The target is the Transposase C of IS166 homeodomain protein from Microbulbifer.

Target sequence: MPLQVSSKALDPSEIRCLRRELEQEIAWLQRQQEALADSESENQQSLRRTLDGMIFSRRALLGRMPR

Starting nanobody, numbered sequentially along the chain: EVQLQASGGGLVQAGGSLRLSCAASGSFFFNLLMAWYRQSPGKERELVAKSRAITTVLADSVKGRFTISNDAAKNTVDLQMNSLKPEDTAVYYCNASLFRLKGNGVYLYEVWGQGTQVTVSS

This is the structural model for those sequences.
């Protein structure tokens, strides 16, 4: 099944906008982690792992982006 | 690479509801921007809704009637369509995009799924 795939380079203003969005998302995700209860339930552990992944992926991109 | 599978379309009477679902598979699970677009015959494809983390955008024509939600753990995005009107009749397309680094540049990669027909009869 063919997929329509495309790619586009971001210009400097788009990169600055993305950087700001990533910083805002990371801050929000960190607040969700802080609100997470100290529970050993499987649902909360799975949510914690998901939040970790979301933060890690954004930090990895943010730290390597050109400035 | 990212692959998209959409479901949930069909025929419904005006005033009714449908829920569309789109699942993304592949190696990226945590930073996709997922969206729904639609296209009626003779018209250009238009954005209906998009969602990523804290960002949710709905087209003005569907605000108050449609809701978008995502599940980052499953990389799914759902579009709940309520109070459907005949003018909502269209082929609905799932879309995913993500940012990748390549050399010294940042690239937006975009993938489209197959369309699903939504028909709202009067």
């Amino acid at each position: 099944m063919p997929l329509q795939v495309s790619s586009k380079a971001l210009d400097p203003s788009e990169i600055r906008c993305l950087r700001r969005e990533l910083e805002q998302e990371i801050a929000w995700l960190q607040r969700q982690q802080e609100a997470l209860a100290d529970s050993e339930s499987e649902n909360q552990q799975s949510l914690r792992r998901t939040l970790d992944g979301m933060i890690f992926s954004r930090r990895a991109l943010l730290g390597r982006m050109p400035r | 690479e990212v692959q998209l599978q959409a479901s949930g379309g069909g025929l419904v009477q005006a005033g009714g509801s449908l829920r569309l679902s789109c699942a993304a598979s592949g190696s990226f699970f945590f930073n996709l921007l997922m969206a729904w677009y639609r296209q009626s015959p003779g018209k250009e494809r238009e954005l209906v809704a998009k969602s990523r983390a804290i960002t949710t955008v709905l087209a003005d024509s569907v605000k108050g009637r449609f809701t978008i939600s995502n599940d980052a753990a499953k990389n799914t995005v759902d579009l709940q369509m309520n109070s459907l009107k005949p003018e909502d009749t269209a082929v609905y397309y799932c879309n995913a995009s993500l940012f990748r680094l390549k050399g010294n540049g940042v690239y937006l990669y975009e993938v489209w799924g197959q369309g699903t027909q939504v028909t709202v009869s009067s």

All structures and outcomes below come from computational prediction of the interface, not from measurement.

## Round 1: F30D and E110D

The binder's F30, in CDR1, rests against target T50, G53 and M54 and makes a backbone hydrogen bond to R58. Its E110, in CDR3, pairs backbone to backbone with target S6. With both substitutions, the predicted hold on the target loosens, and the starting design remains the baseline. The hydrogen bonds survive, but D30 loses the ring's packing, probably because a small, charged side chain cannot cover the same surface.

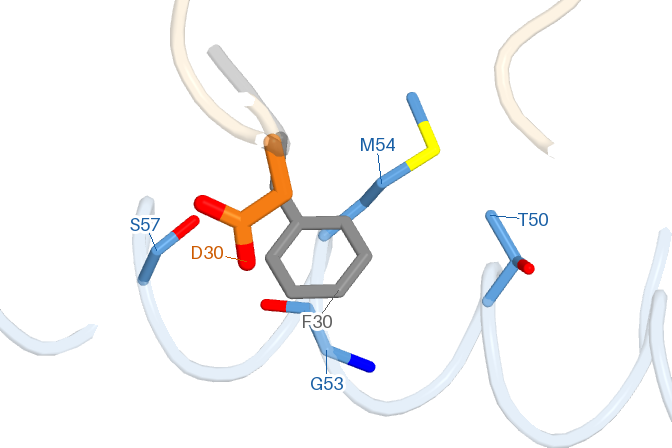
F30D beside target T50, G53, M54 and S57, with the old side chain gray, the new one orange and target residues blue. Here and below, any dashes link polar atoms that lie close in one sampled model; some don't hold up in repeat predictions, and the text doesn't count them.

## Round 2: V106K, Y107W and Y109T

In CDR3, V106 bonds to the backbone of target L10 and sits among L10, I15, M65 and P66, while Y107 and Y109 touch target A9 and S7, respectively. The variant shows greatly reduced predicted binding and is discarded. It cannot be placed reliably on the target. Lysine in a nonpolar pocket is a plausible cause, though its effect is not isolated.

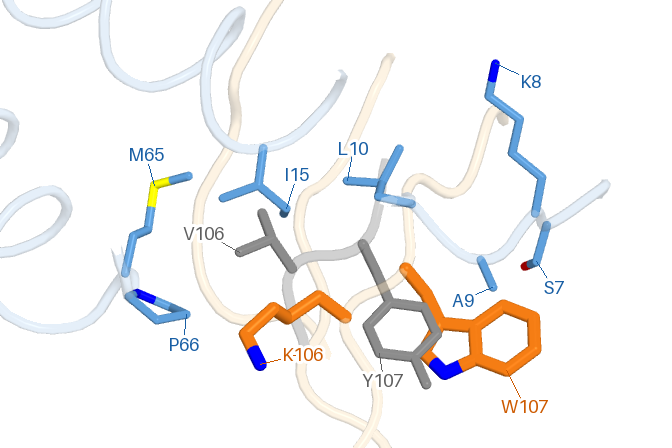
V106K and Y107W with target S7 to L10, I15, M65 and P66.

## Round 3: T55M and L101Y

T55 in CDR2 only grazes target E25, whereas L101 in CDR3 lies against target L61, R64 and M65. Judged against the baseline, the variant's modelled hold is far looser, and neither substitution is kept. No dependable binding geometry emerges, so a poor fit of the rigid tyrosine ring is only a conjecture.

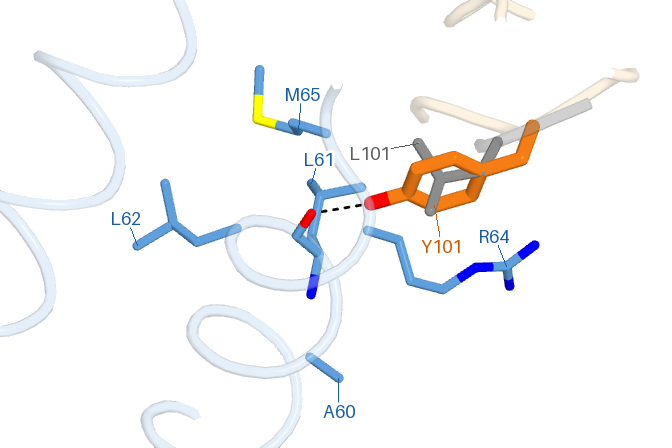
L101Y with target A60, L61, L62, R64 and M65.

## Round 4: F99Q and E110H

The CDR3 residue F99 contacts target L10 and L18, and E110 bonds to the backbone of target S6. With F99Q and E110H in place, the binder is predicted to underperform the baseline, which stands. H110 keeps the backbone bond, Q99 touches target L18 and L61, and binder T55 gains contacts with target E21 and E25. The cost of placing a polar amide among leucines may outweigh these gains.

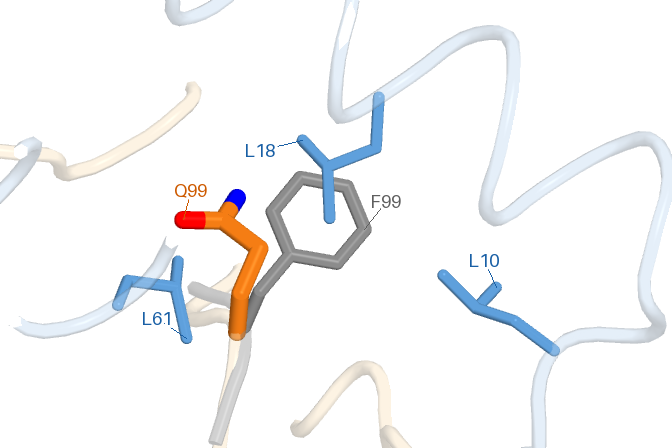
F99Q among target L10, L18 and L61.

## Round 5: V106A, L108E and E110Y

The binder's V106, L108 and E110 pair with the backbone of target L10, K8 and S6, respectively, and V106 also fills the pocket by target I15 and M65. The variant's predicted affinity decreases sharply, and it is set aside. Its position on the target is uncertain. Alanine may underfill the pocket, and both alanine and glutamate favor strand geometry less than the residues they replace.

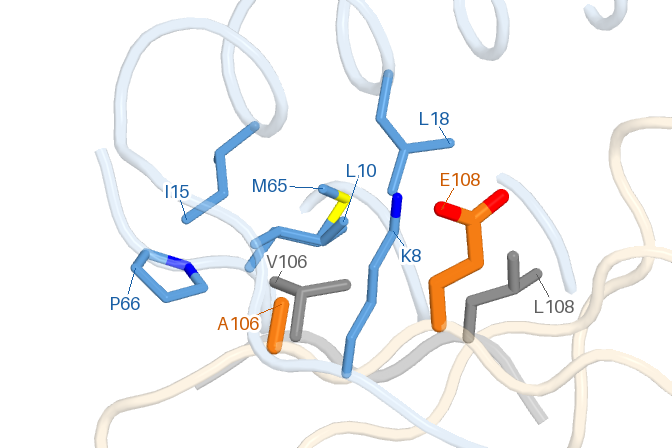
V106A and L108E with target K8, L10, I15, L18, M65 and P66.

## Round 6: A53L and L101M

A53 in CDR2 touches only target E25, while the binder's L101 meets target L61, R64 and M65. The variant's computed engagement intensifies, and it becomes the baseline. L53 now reaches target W28 and L29 as well as E25, and M101 keeps the partners of the leucine it replaces. Burial of more nonpolar surface at position 53 is a likely reason, although methionine may contribute and several contacts shift elsewhere.

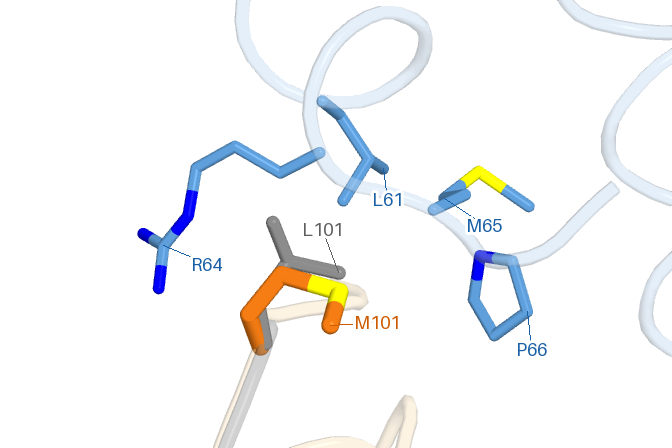
L101M with target L61, R64, M65 and P66.

## Round 7: Y107F and E110N

In the new baseline, binder Y107 touches target V5, K8 and A9, and the backbone of E110 pairs with target Q4. With these substitutions, the modelled hold loosens, so the baseline is retained. F107 keeps target K8 and A9 but loses V5, and N110 pairs with target S6. The missing hydroxyl may matter, but its effect cannot be separated from the change at position 110.

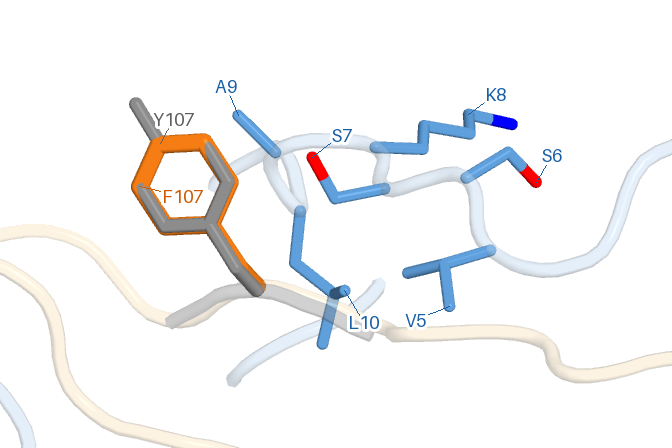
Y107F alongside target V5 to L10.

## Round 8: I54R, F99I and E110N

I54 in CDR2 leans on target W28, F99 contacts target L10 and L18, and E110 pairs with target Q4. The variant shows improved predicted binding, and all three substitutions are carried forward. R54 stays against W28 despite the nearby positive charge of target R31, I99 switches to target L61, and N110 pairs with target S6.

CDR1 also changes partners: F29 gains target A60, L61 and R64, while F30 leaves target T50, G53 and M54. The smaller residue at position 99 may permit this repacking. Since E110N also appears in the rejected variant of round 7, it does not ensure a gain.

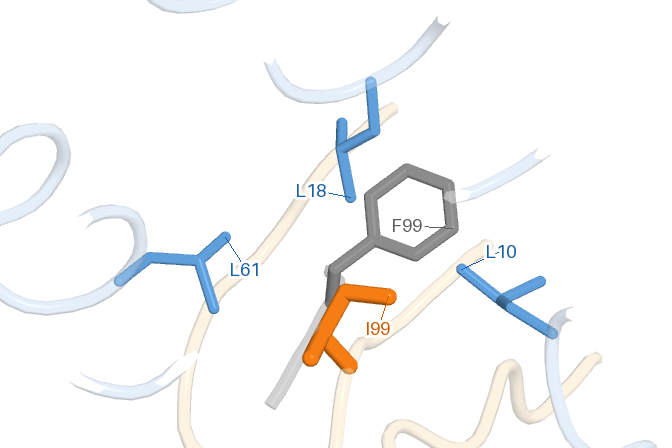
F99I with target L10, L18 and L61.

## Round 9: L53F and Y109L

Binder L53 lies against target E25, W28 and L29, and Y109 against target V5 and S7. Judged against the baseline, the variant's predicted hold is firmer, and it becomes the new baseline. F53 keeps the earlier contacts and adds target M54 and R58, whereas L109 touches only S7. The larger ring plausibly helps by bridging two helical segments of the target, although neither substitution is tested alone.

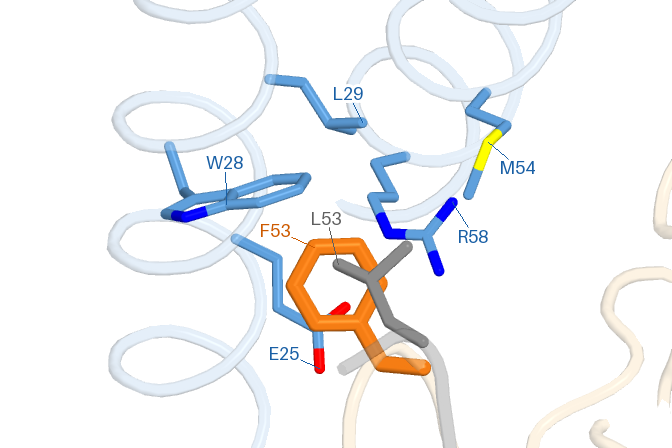
L53F with target E25, W28, L29, M54 and R58.

## Round 10: L32N, R54M and M101W

L32 in CDR1 makes marginal contact with target L18, R54 rests on target W28, and M101 meets target R64 and M65. With the three substitutions in place, the binder is predicted to fall far below the baseline, and none is kept. No trustworthy arrangement of the complex results. As in round 3, a bulky aromatic residue at position 101 is a possible cause.

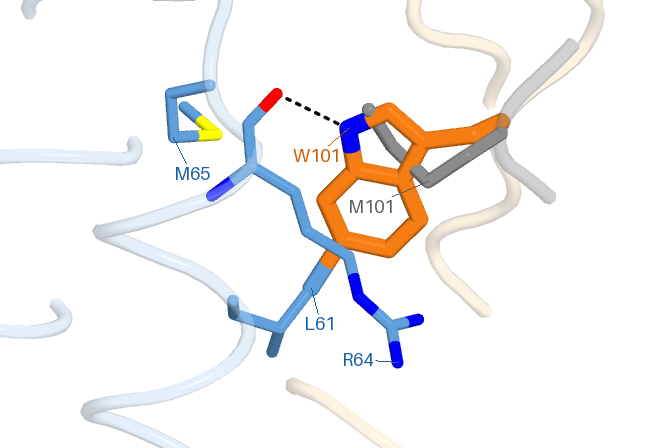
M101W with target L61, R64 and M65.

## Round 11: L32M and I99G

The binder's L32 brushes target L18, and its I99 contacts target L61. The variant's computed affinity decreases greatly, leaving the baseline unchanged. M32 settles against L18, but G99 has no stable partner on the target. Glycine removes a nonpolar side chain and adds backbone freedom, which may leave CDR3 poorly supported.

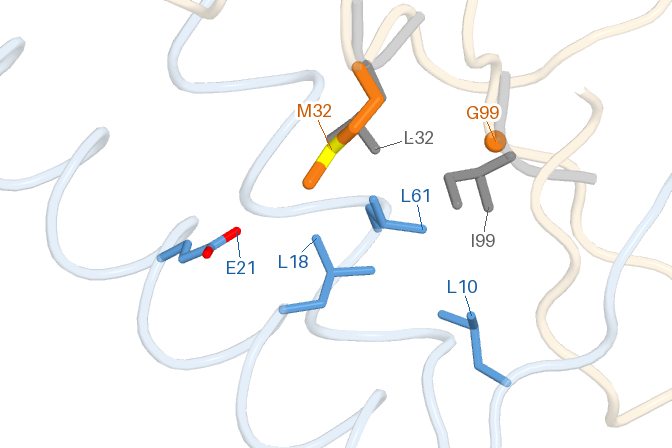
I99G and L32M with target L10, L18, E21 and L61.

## Round 12: L108Y and L109Y

In CDR3, L108 pairs with the backbone of target K8, and L109 touches target S7. The variant's modelled engagement fades, and both leucines are retained. Y108 preserves the backbone bond and adds contact with target L10, while Y109 touches target V5 and S7. These added contacts do not explain the decline.

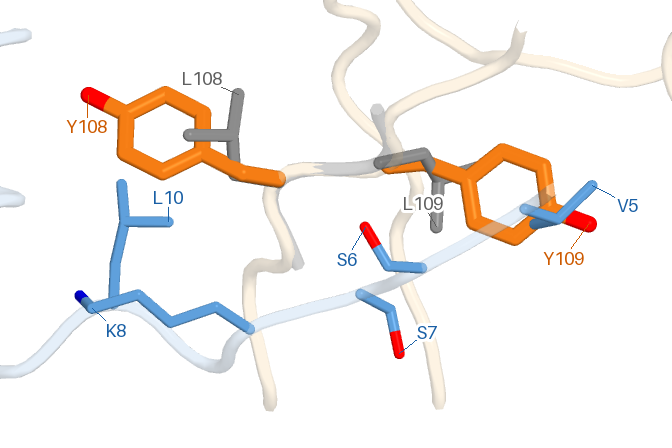
L108Y and L109Y with target V5 to K8 and L10.

## Round 13: L32Y and F53I

Binder L32 scarcely reaches target L18, whereas F53 spans target E25, W28, L29, M54 and R58. With these substitutions, the predicted hold loosens greatly, and the variant is dropped. Y32 contacts L18 and hydrogen-bonds to target E21, but I53 loses R58, and binder F29 leaves target A60, L61 and R64. Isoleucine may be too short for the site, and tyrosine may displace CDR1.

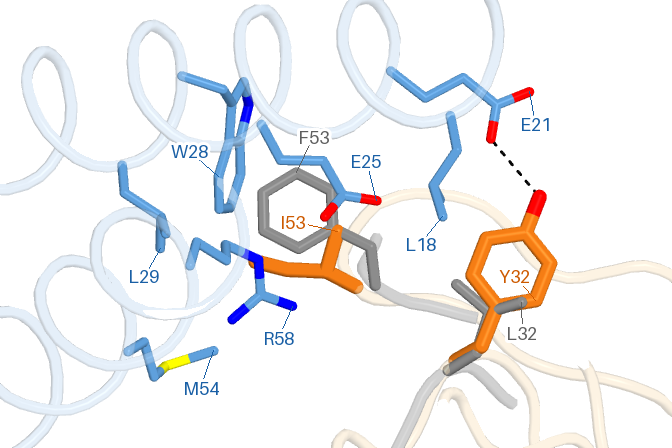
F53I and L32Y with target L18, E21, E25, W28, L29, M54 and R58.

## Round 14: R52K, R54F and M101W

R52 in CDR2 forms a salt bridge with target E21, R54 touches target W28, and M101 lies against target R64 and M65. The variant shows much weaker predicted binding and is not adopted. K52 keeps the salt bridge, and W101 adds target P66. F54 occupies the patch of target E25, W28, L29 and M54, while binder F53 trades W28 and L29 for target E21 and L22. Competition between the adjacent rings may be responsible, as may the bulk of tryptophan.

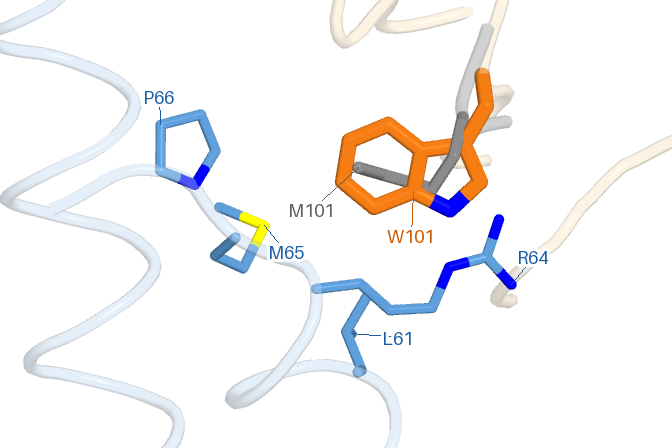
M101W with target L61, R64, M65 and P66.

## Round 15: F30P and L109Q

In the baseline, binder F30 sits among target L22, S57, R58 and L61, and L109 touches target S7. The variant's computed hold is far looser than that of the baseline, which is kept. P30 retains S57 and R58 but loses both leucines, and Q109 shifts to target V5. The lost nonpolar packing probably contributes, and proline may also constrain CDR1 unfavorably.

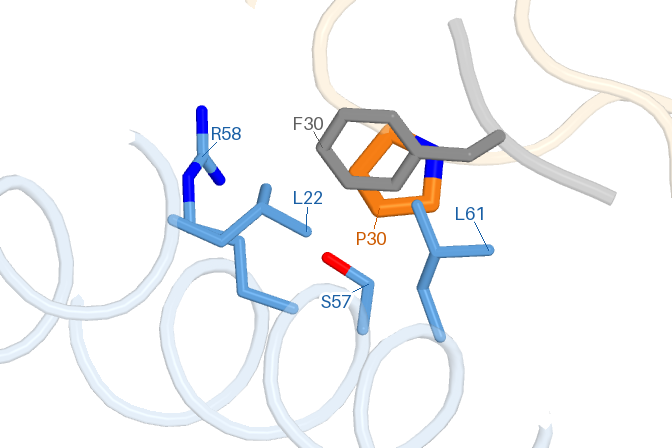
F30P with target L22, S57, R58 and L61.

## Round 16: R52Y and N110G

Binder R52 pairs its charge with target E21, and N110 bonds to the backbone of target S6. With R52Y and N110G in place, the binder is expected to underperform the baseline, and neither is retained. Y52 touches and hydrogen-bonds to E21, G110 keeps its backbone bond, and binder F53 again slips off target W28 and L29. The lost salt bridge, the shifted ring and a more flexible strand could each contribute.

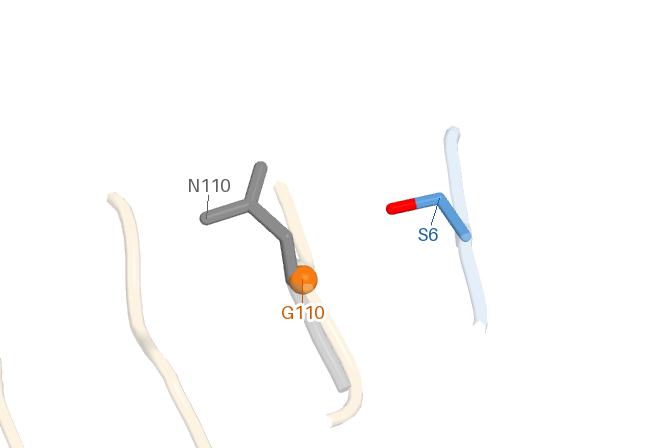
N110G opposite target S6.

## Round 17: R54L and I99F

The binder's R54 rests on target W28, and its I99 on target L61. The variant's predicted affinity decreases steeply, and the baseline stands. L54 still touches W28, while F99 returns to target L10 and L18 at the expense of L61. This agrees with round 8 in suggesting that R54, I99 or both are valuable, without distinguishing between them.

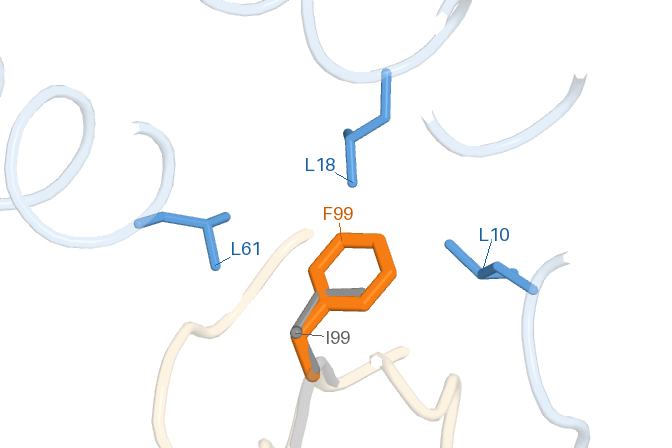
I99F with target L10, L18 and L61.

## The resulting design and the target's preferences

The best design is the baseline established in round 9. It carries A53F, I54R, F99I, L101M, Y109L and E110N relative to the starting nanobody and is predicted to bind far better.

Final sequence: EVQLQASGGGLVQAGGSLRLSCAASGSFFFNLLMAWYRQSPGKERELVAKSRFRTTVLADSVKGRFTISNDAAKNTVDLQMNSLKPEDTAVYYCNASLIRMKGNGVYLLNVWGQGTQVTVSS

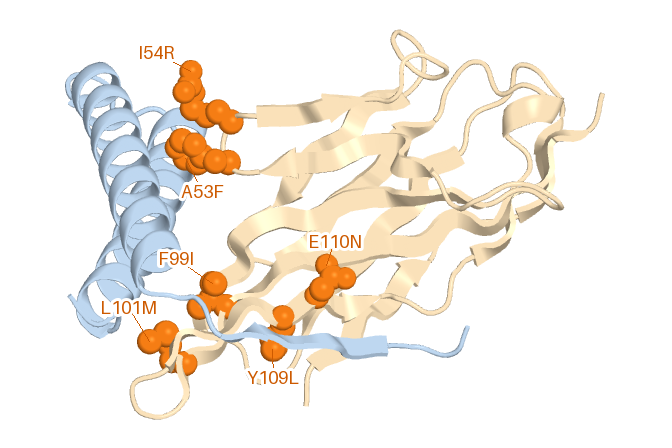
The final complex, with the target pale blue, the binder pale orange and side chains that differ from the start as orange spheres.

The predictions favor a binder that pairs with the target's N-terminal strand while covering its helices with nonpolar side chains. Binder V106, L108, N110 and framework W112 make backbone bonds to target L10, K8, S6 and Q4, respectively. Along this stretch, the preferred combination has a compact hydrophobic residue at 106, tyrosine at 107 and leucines at 108 and 109.

Against the helices, the predictions favor phenylalanines at binder positions 29, 30 and 53, a branched aliphatic residue at 99 beside target L61, and a flexible methionine at 101 beside target R64 and M65. Arginine suits position 52, where it pairs with target E21, and position 54, where it lies on target W28.

Because substitutions are always made in groups, the features to avoid are inferred. They include charge or reduced bulk at binder position 106, aromatic rings at 101 or 54, glycine or glutamine at 99, and removal of the ring at 30 or 53. Extra contacts alone do not ensure stronger predicted binding, particularly when F29 or F53 is displaced from its site.